How does a protein loop take hold of a surface that mixes greasy side chains, charged groups and exposed backbone? That was the problem posed by this site on the large ribosomal subunit protein bL21m from Piptocephalidaceae. Nothing was assayed: every structure and every effect on binding was a model's prediction.

Our target: MSSSSSSLPADIQEAAQLLREQKNHYAVIEIMGRSFLVTKNDIVVVDHLRHAQVGDILEFDRIREIGSMDYTLYGKPVVDPRMVRVRATVIEEPKSSEIIKIKFKKRKNYHRRLRYRHHYTLLRISEVEMLPAN

Our starting nanobody: QVQLQESGGGLVQSGGSLRLSCAASRNHVILYEMGWYRQAPGNQRELVASISLEEETEYVDSVKGRFTISRDIAENTVYLQMNSLNPEDTAVYYCKGSIKESGVRIPYWGKGTQVTVSS

Numbering is sequential along each chain, without an antibody scheme. The binder worked mostly through CDR3. Its G103 and R105 paired backbones with target D61 and E59, while its V104 and I106 lay against a patch around target L58. Each step mutated the best binder so far, the incumbent, and only predicted improvements were carried forward.

## Step 1

We began with V29T, I99L, V104G and I106F, and the binder was predicted to bind less readily. Binder V29, in CDR1, and I99 had touched target H51, while V104 had nestled against target L49, L58 and F60. Glycine plausibly gave up that hydrophobic packing, but with no reliable pose, the cause stayed uncertain.

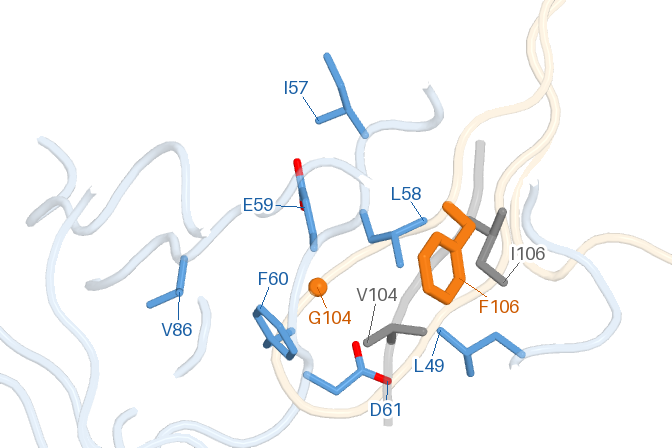
V104G and I106F laid onto the earlier pose, old side chains gray and new orange, with target L49, L58 and F60 in blue. These views use one predicted model apiece and draw its polar contacts as dashes; some don't hold up in repeat predictions, and the text doesn't count them.

## Step 2

With V29Y, I99F, S102N and Y108F, predicted binding weakened. Binder S102 had touched target M32, and the other three had met target H51. Larger rings may have crowded that histidine, although the variant could not be placed confidently.

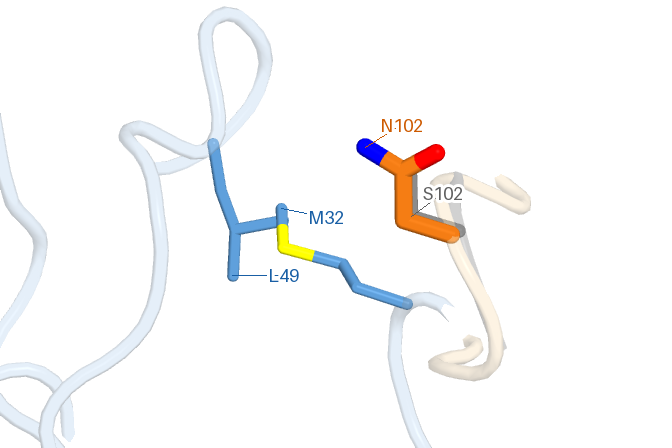
S102N beside target M32 and L49.

## Step 3

Next came R105K, which neither helped nor hurt computed binding. Lysine kept the backbone hydrogen bond to target E59 but lost arginine's salt bridges to E59 and D61. Binder S102 gained a backbone bond to target M32, perhaps compensating.

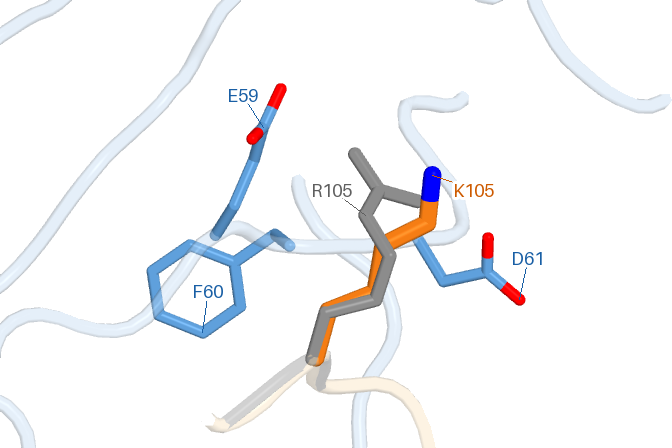
R105K beside target E59, F60 and D61.

## Step 4

In the S98T variant, the modelled hold was stronger, making it the incumbent. Neither residue at this CDR3 position touched the target steadily, so contacts did not explain the gain. Branched threonine may have steadied the loop.

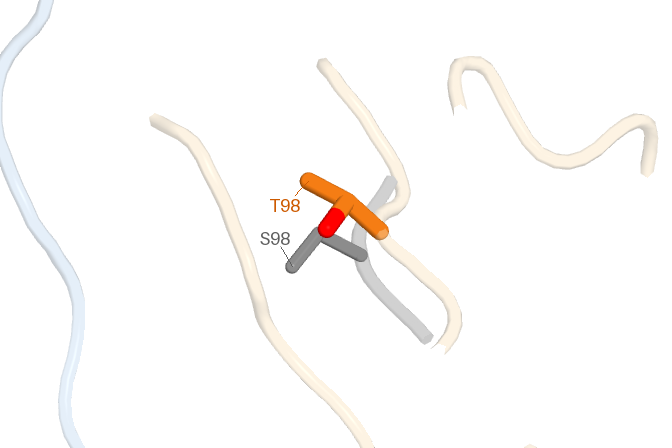
S98T, with no target residue near enough to draw.

## Step 5

Carrying I99E, K100R, E101S and R105K, the binder was expected to attach far less firmly. Binder E101 had hydrogen-bonded to the backbone of target R50 and H51, and K100 and R105 had formed salt bridges with target D61. Serine may have been too short to replace glutamate, but no dependable pose emerged.

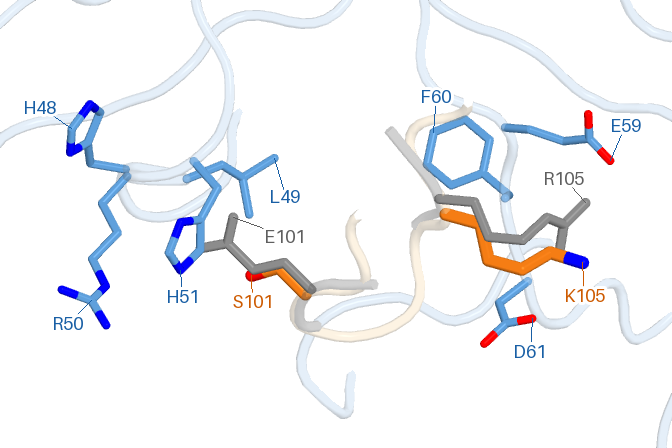
R105K and E101S with target R50, H51, E59 and D61.

## Step 6

Under R105K, now on the T98 background, predicted affinity held steady. Again the salt bridges went, the backbone bond to target E59 stayed, and binder S102 bonded to target M32. Those bridges appeared dispensable, though the incumbent retained arginine.

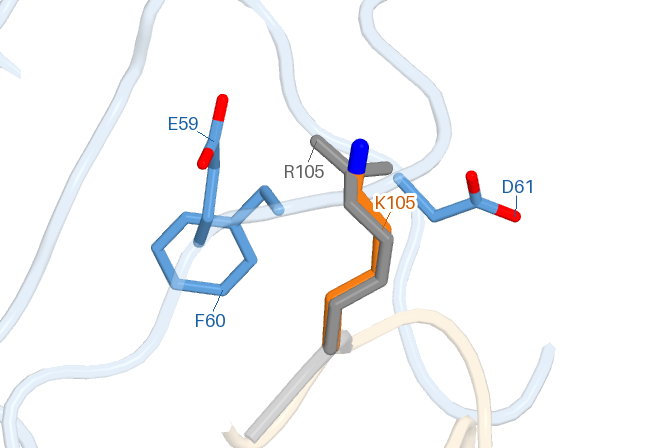
R105K near target E59 and D61.

## Step 7

Given P107L, the binder was predicted to bind more readily, and became the incumbent. Proline had only grazed target I57, and it has no backbone NH to donate. Leucine formed a backbone hydrogen bond with I57 and rested against I57 and E59, so the gain probably came from extended strand pairing and added packing. Meanwhile, binder I106 reached target D56, and binder K100 lost its salt bridge.

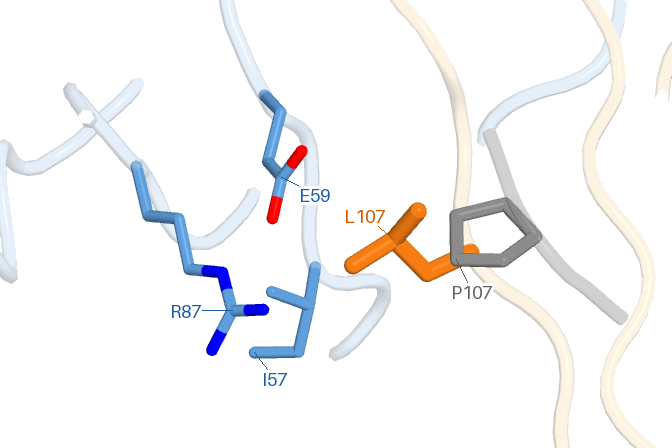
P107L beside target I57, E59 and R87.

## Step 8

With I99Y, E101I, R105Q and L107S, computed binding weakened sharply. Isoleucine could not offer glutamate's hydrogen bonds to the target's R50–H51 loop, glutamine lacked arginine's charge, and serine had little to lay against target I57. Any of these might have mattered, as might tyrosine beside target H51; the pose was unresolved.

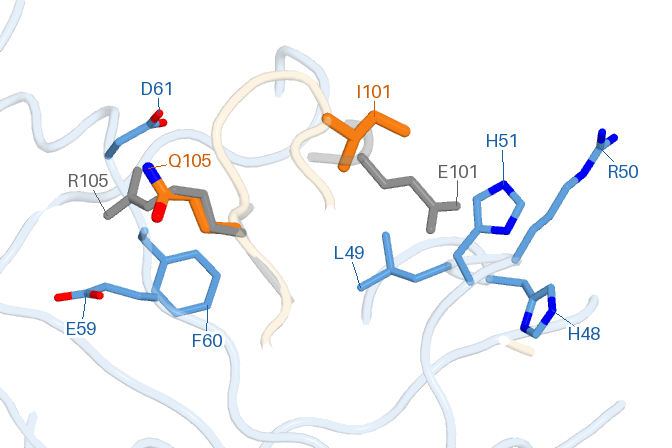
R105Q and E101I with target R50, H51, E59 and D61.

## Step 9

Binding was modelled for I99T, G103Y, I106L and L107F, which together hurt it greatly. Binder G103 and L107 had paired with the target strand, while I99 and I106 had touched target H51. Reshaping them together may have spoiled the fit, but there was no trustworthy structure to inspect.

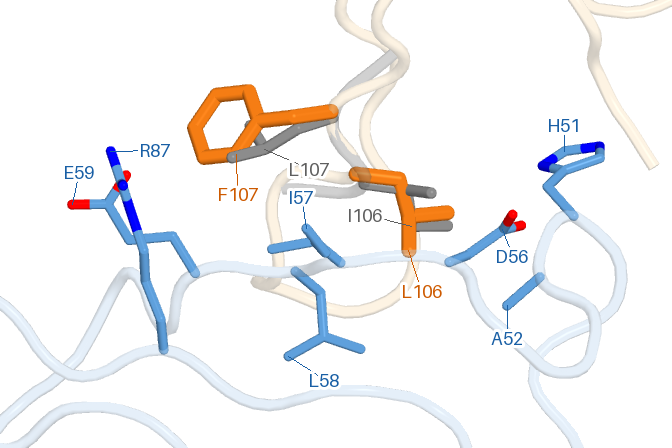
I106L and L107F with target H51, I57, L58 and E59.

## Step 10

In the variant with V29N, K100H, S102L and Y108R, the predicted hold was essentially unchanged. Binder N29 traded packing for a hydrogen bond to target H51, L102 added contact with target L49, and R108 gained a salt bridge to target D56. H100 lost lysine's faint contact with target D61. Notice that extra contacts brought no clear benefit, perhaps because polar groups must shed water to pair.

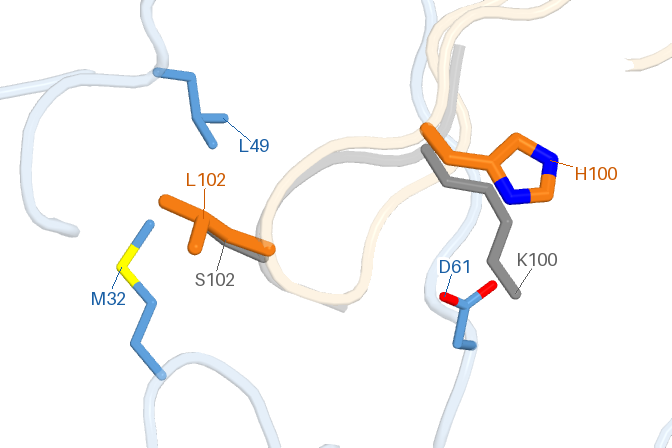
S102L and K100H with target M32, L49 and D61.

## Step 11

Carrying Y108F, the binder was expected to attach about as firmly. Removing the hydroxyl removed a hydrogen bond to the backbone of target H51, leaving the ring just brushing H51 and D56. That bond apparently contributed little.

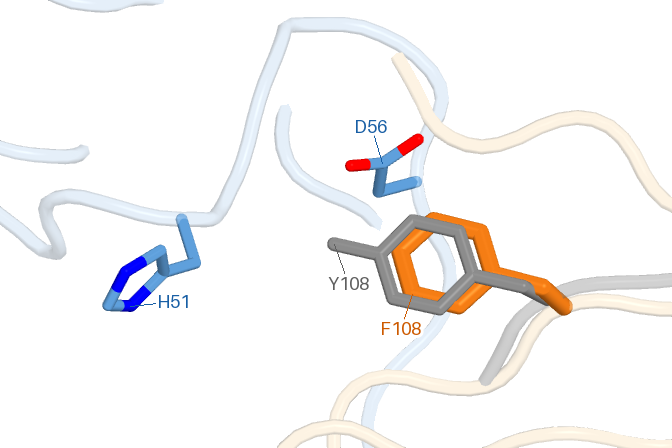
Y108F beside target H51 and D56.

## Step 12

Under I99E, I106L, L107F and Y108F, computed affinity went down. Binder E99 gained a hydrogen bond to target H51, but L106 lost target D56, and F107 stopped packing against target I57 while keeping its backbone bond. Since Y108F alone had been neutral, suspicion fell on the altered hydrophobic shapes or the new charge.

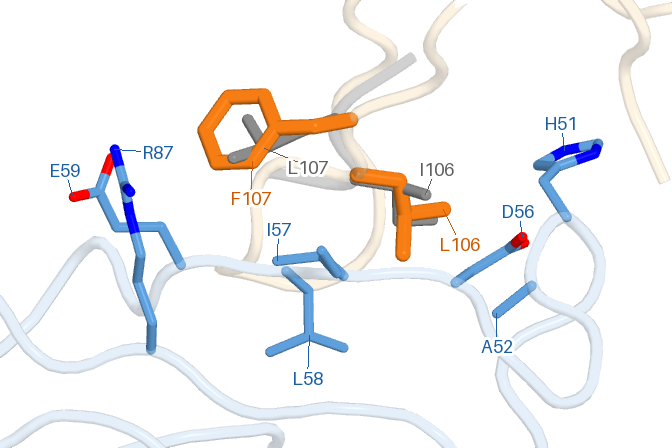
I106L and L107F near target D56, I57, L58 and E59.

## Step 13

Given Y32D, I99L, S102Y and G103E, the binder was predicted to bind more readily, and all four mutations entered the incumbent. Binder E103 kept glycine's backbone bond to target D61, added packing against I31 and R62, and hydrogen-bonded to the backbone of target M32. Binder Y102 reached target L49 as well as M32, L99 still touched target H51, and the binder's position 32, in CDR1, remained without steady contact.

Elsewhere in the binder, K100 regained its salt bridge, L107 met target R87, and Y108 lost its hydrogen bond. This step alone could not apportion the credit.

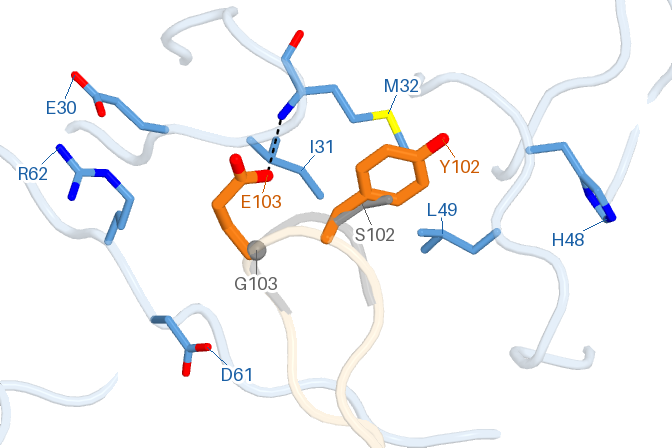
G103E and S102Y with target I31, M32, L49, D61 and R62.

## Step 14

With E103W, predicted binding weakened greatly. Tryptophan kept the backbone bond to target D61 and leaned on I31 and M32, but lost the M32 hydrogen bond and the R62 contact. Hydrophobic bulk seemed a poor substitute for a carboxylate beside exposed backbone and an arginine.

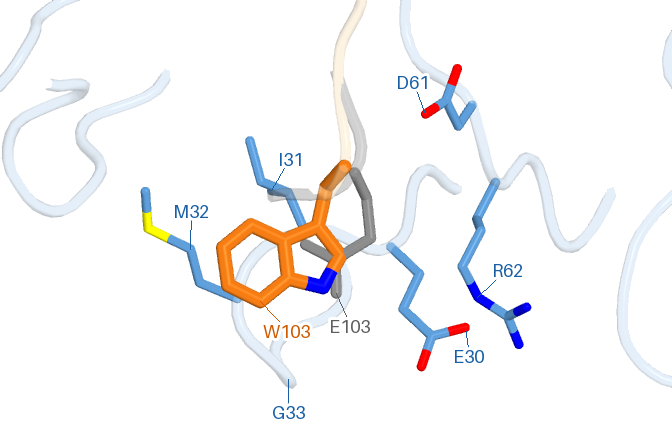
E103W among target I31, M32, D61 and R62.

## Step 15

Binding was computed for E103Y, which hurt it. Tyrosine retained the target D61 bond and R62 contact but lost I31 and the M32 bond, while binder V104 slipped off target L58. Both aromatics had thus forfeited the same hydrogen bond and negative charge, suggesting why glutamate fared better.

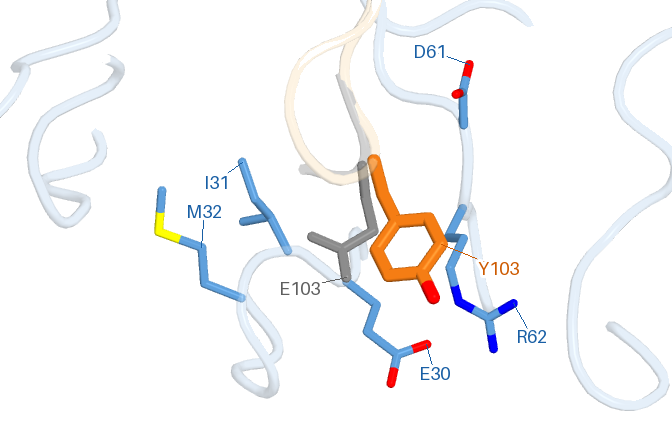
E103Y among target I31, M32, D61 and R62.

## What the target asked for

The best design came from step 13 and carried Y32D, S98T, I99L, S102Y, G103E and P107L. It was predicted to bind far better than the start, with moderate confidence in its interface.

Our final nanobody: QVQLQESGGGLVQSGGSLRLSCAASRNHVILDEMGWYRQAPGNQRELVASISLEEETEYVDSVKGRFTISRDIAENTVYLQMNSLNPEDTAVYYCKGTLKEYEVRILYWGKGTQVTVSS

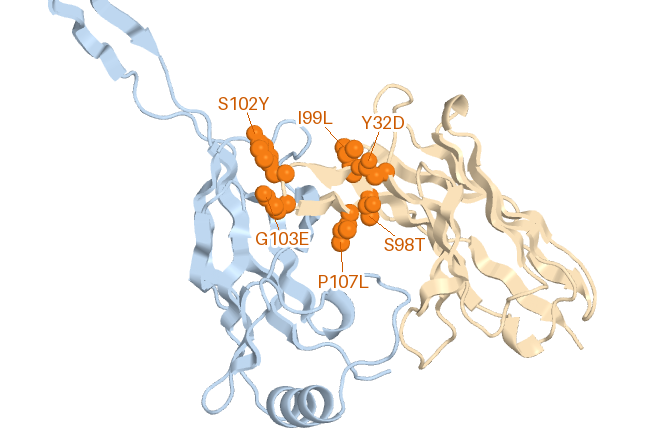
The final complex, target pale blue and binder pale orange, with side chains changed from the start as orange spheres.

The predictions favored a CDR3 whose backbone at 103, 105 and 107 paired with target D61, E59 and I57. Single mutations supported leucine over proline at 107, glutamate over aromatics at 103, and threonine over serine at 98. Less directly, the models supported branched hydrophobes at binder 104 and 106 against target L58, glutamate at 101 against the target's R50–H51 backbone, and a sizeable side chain at 102 over target M32 and L49.

They tolerated lysine at binder 105 and phenylalanine at 108. Binder K96 remained near the like-charged target R87, an untested liability. Above all, the predictions favored keeping the backbone pairing intact, and avoiding proline at 107 and bulky rings in place of E103.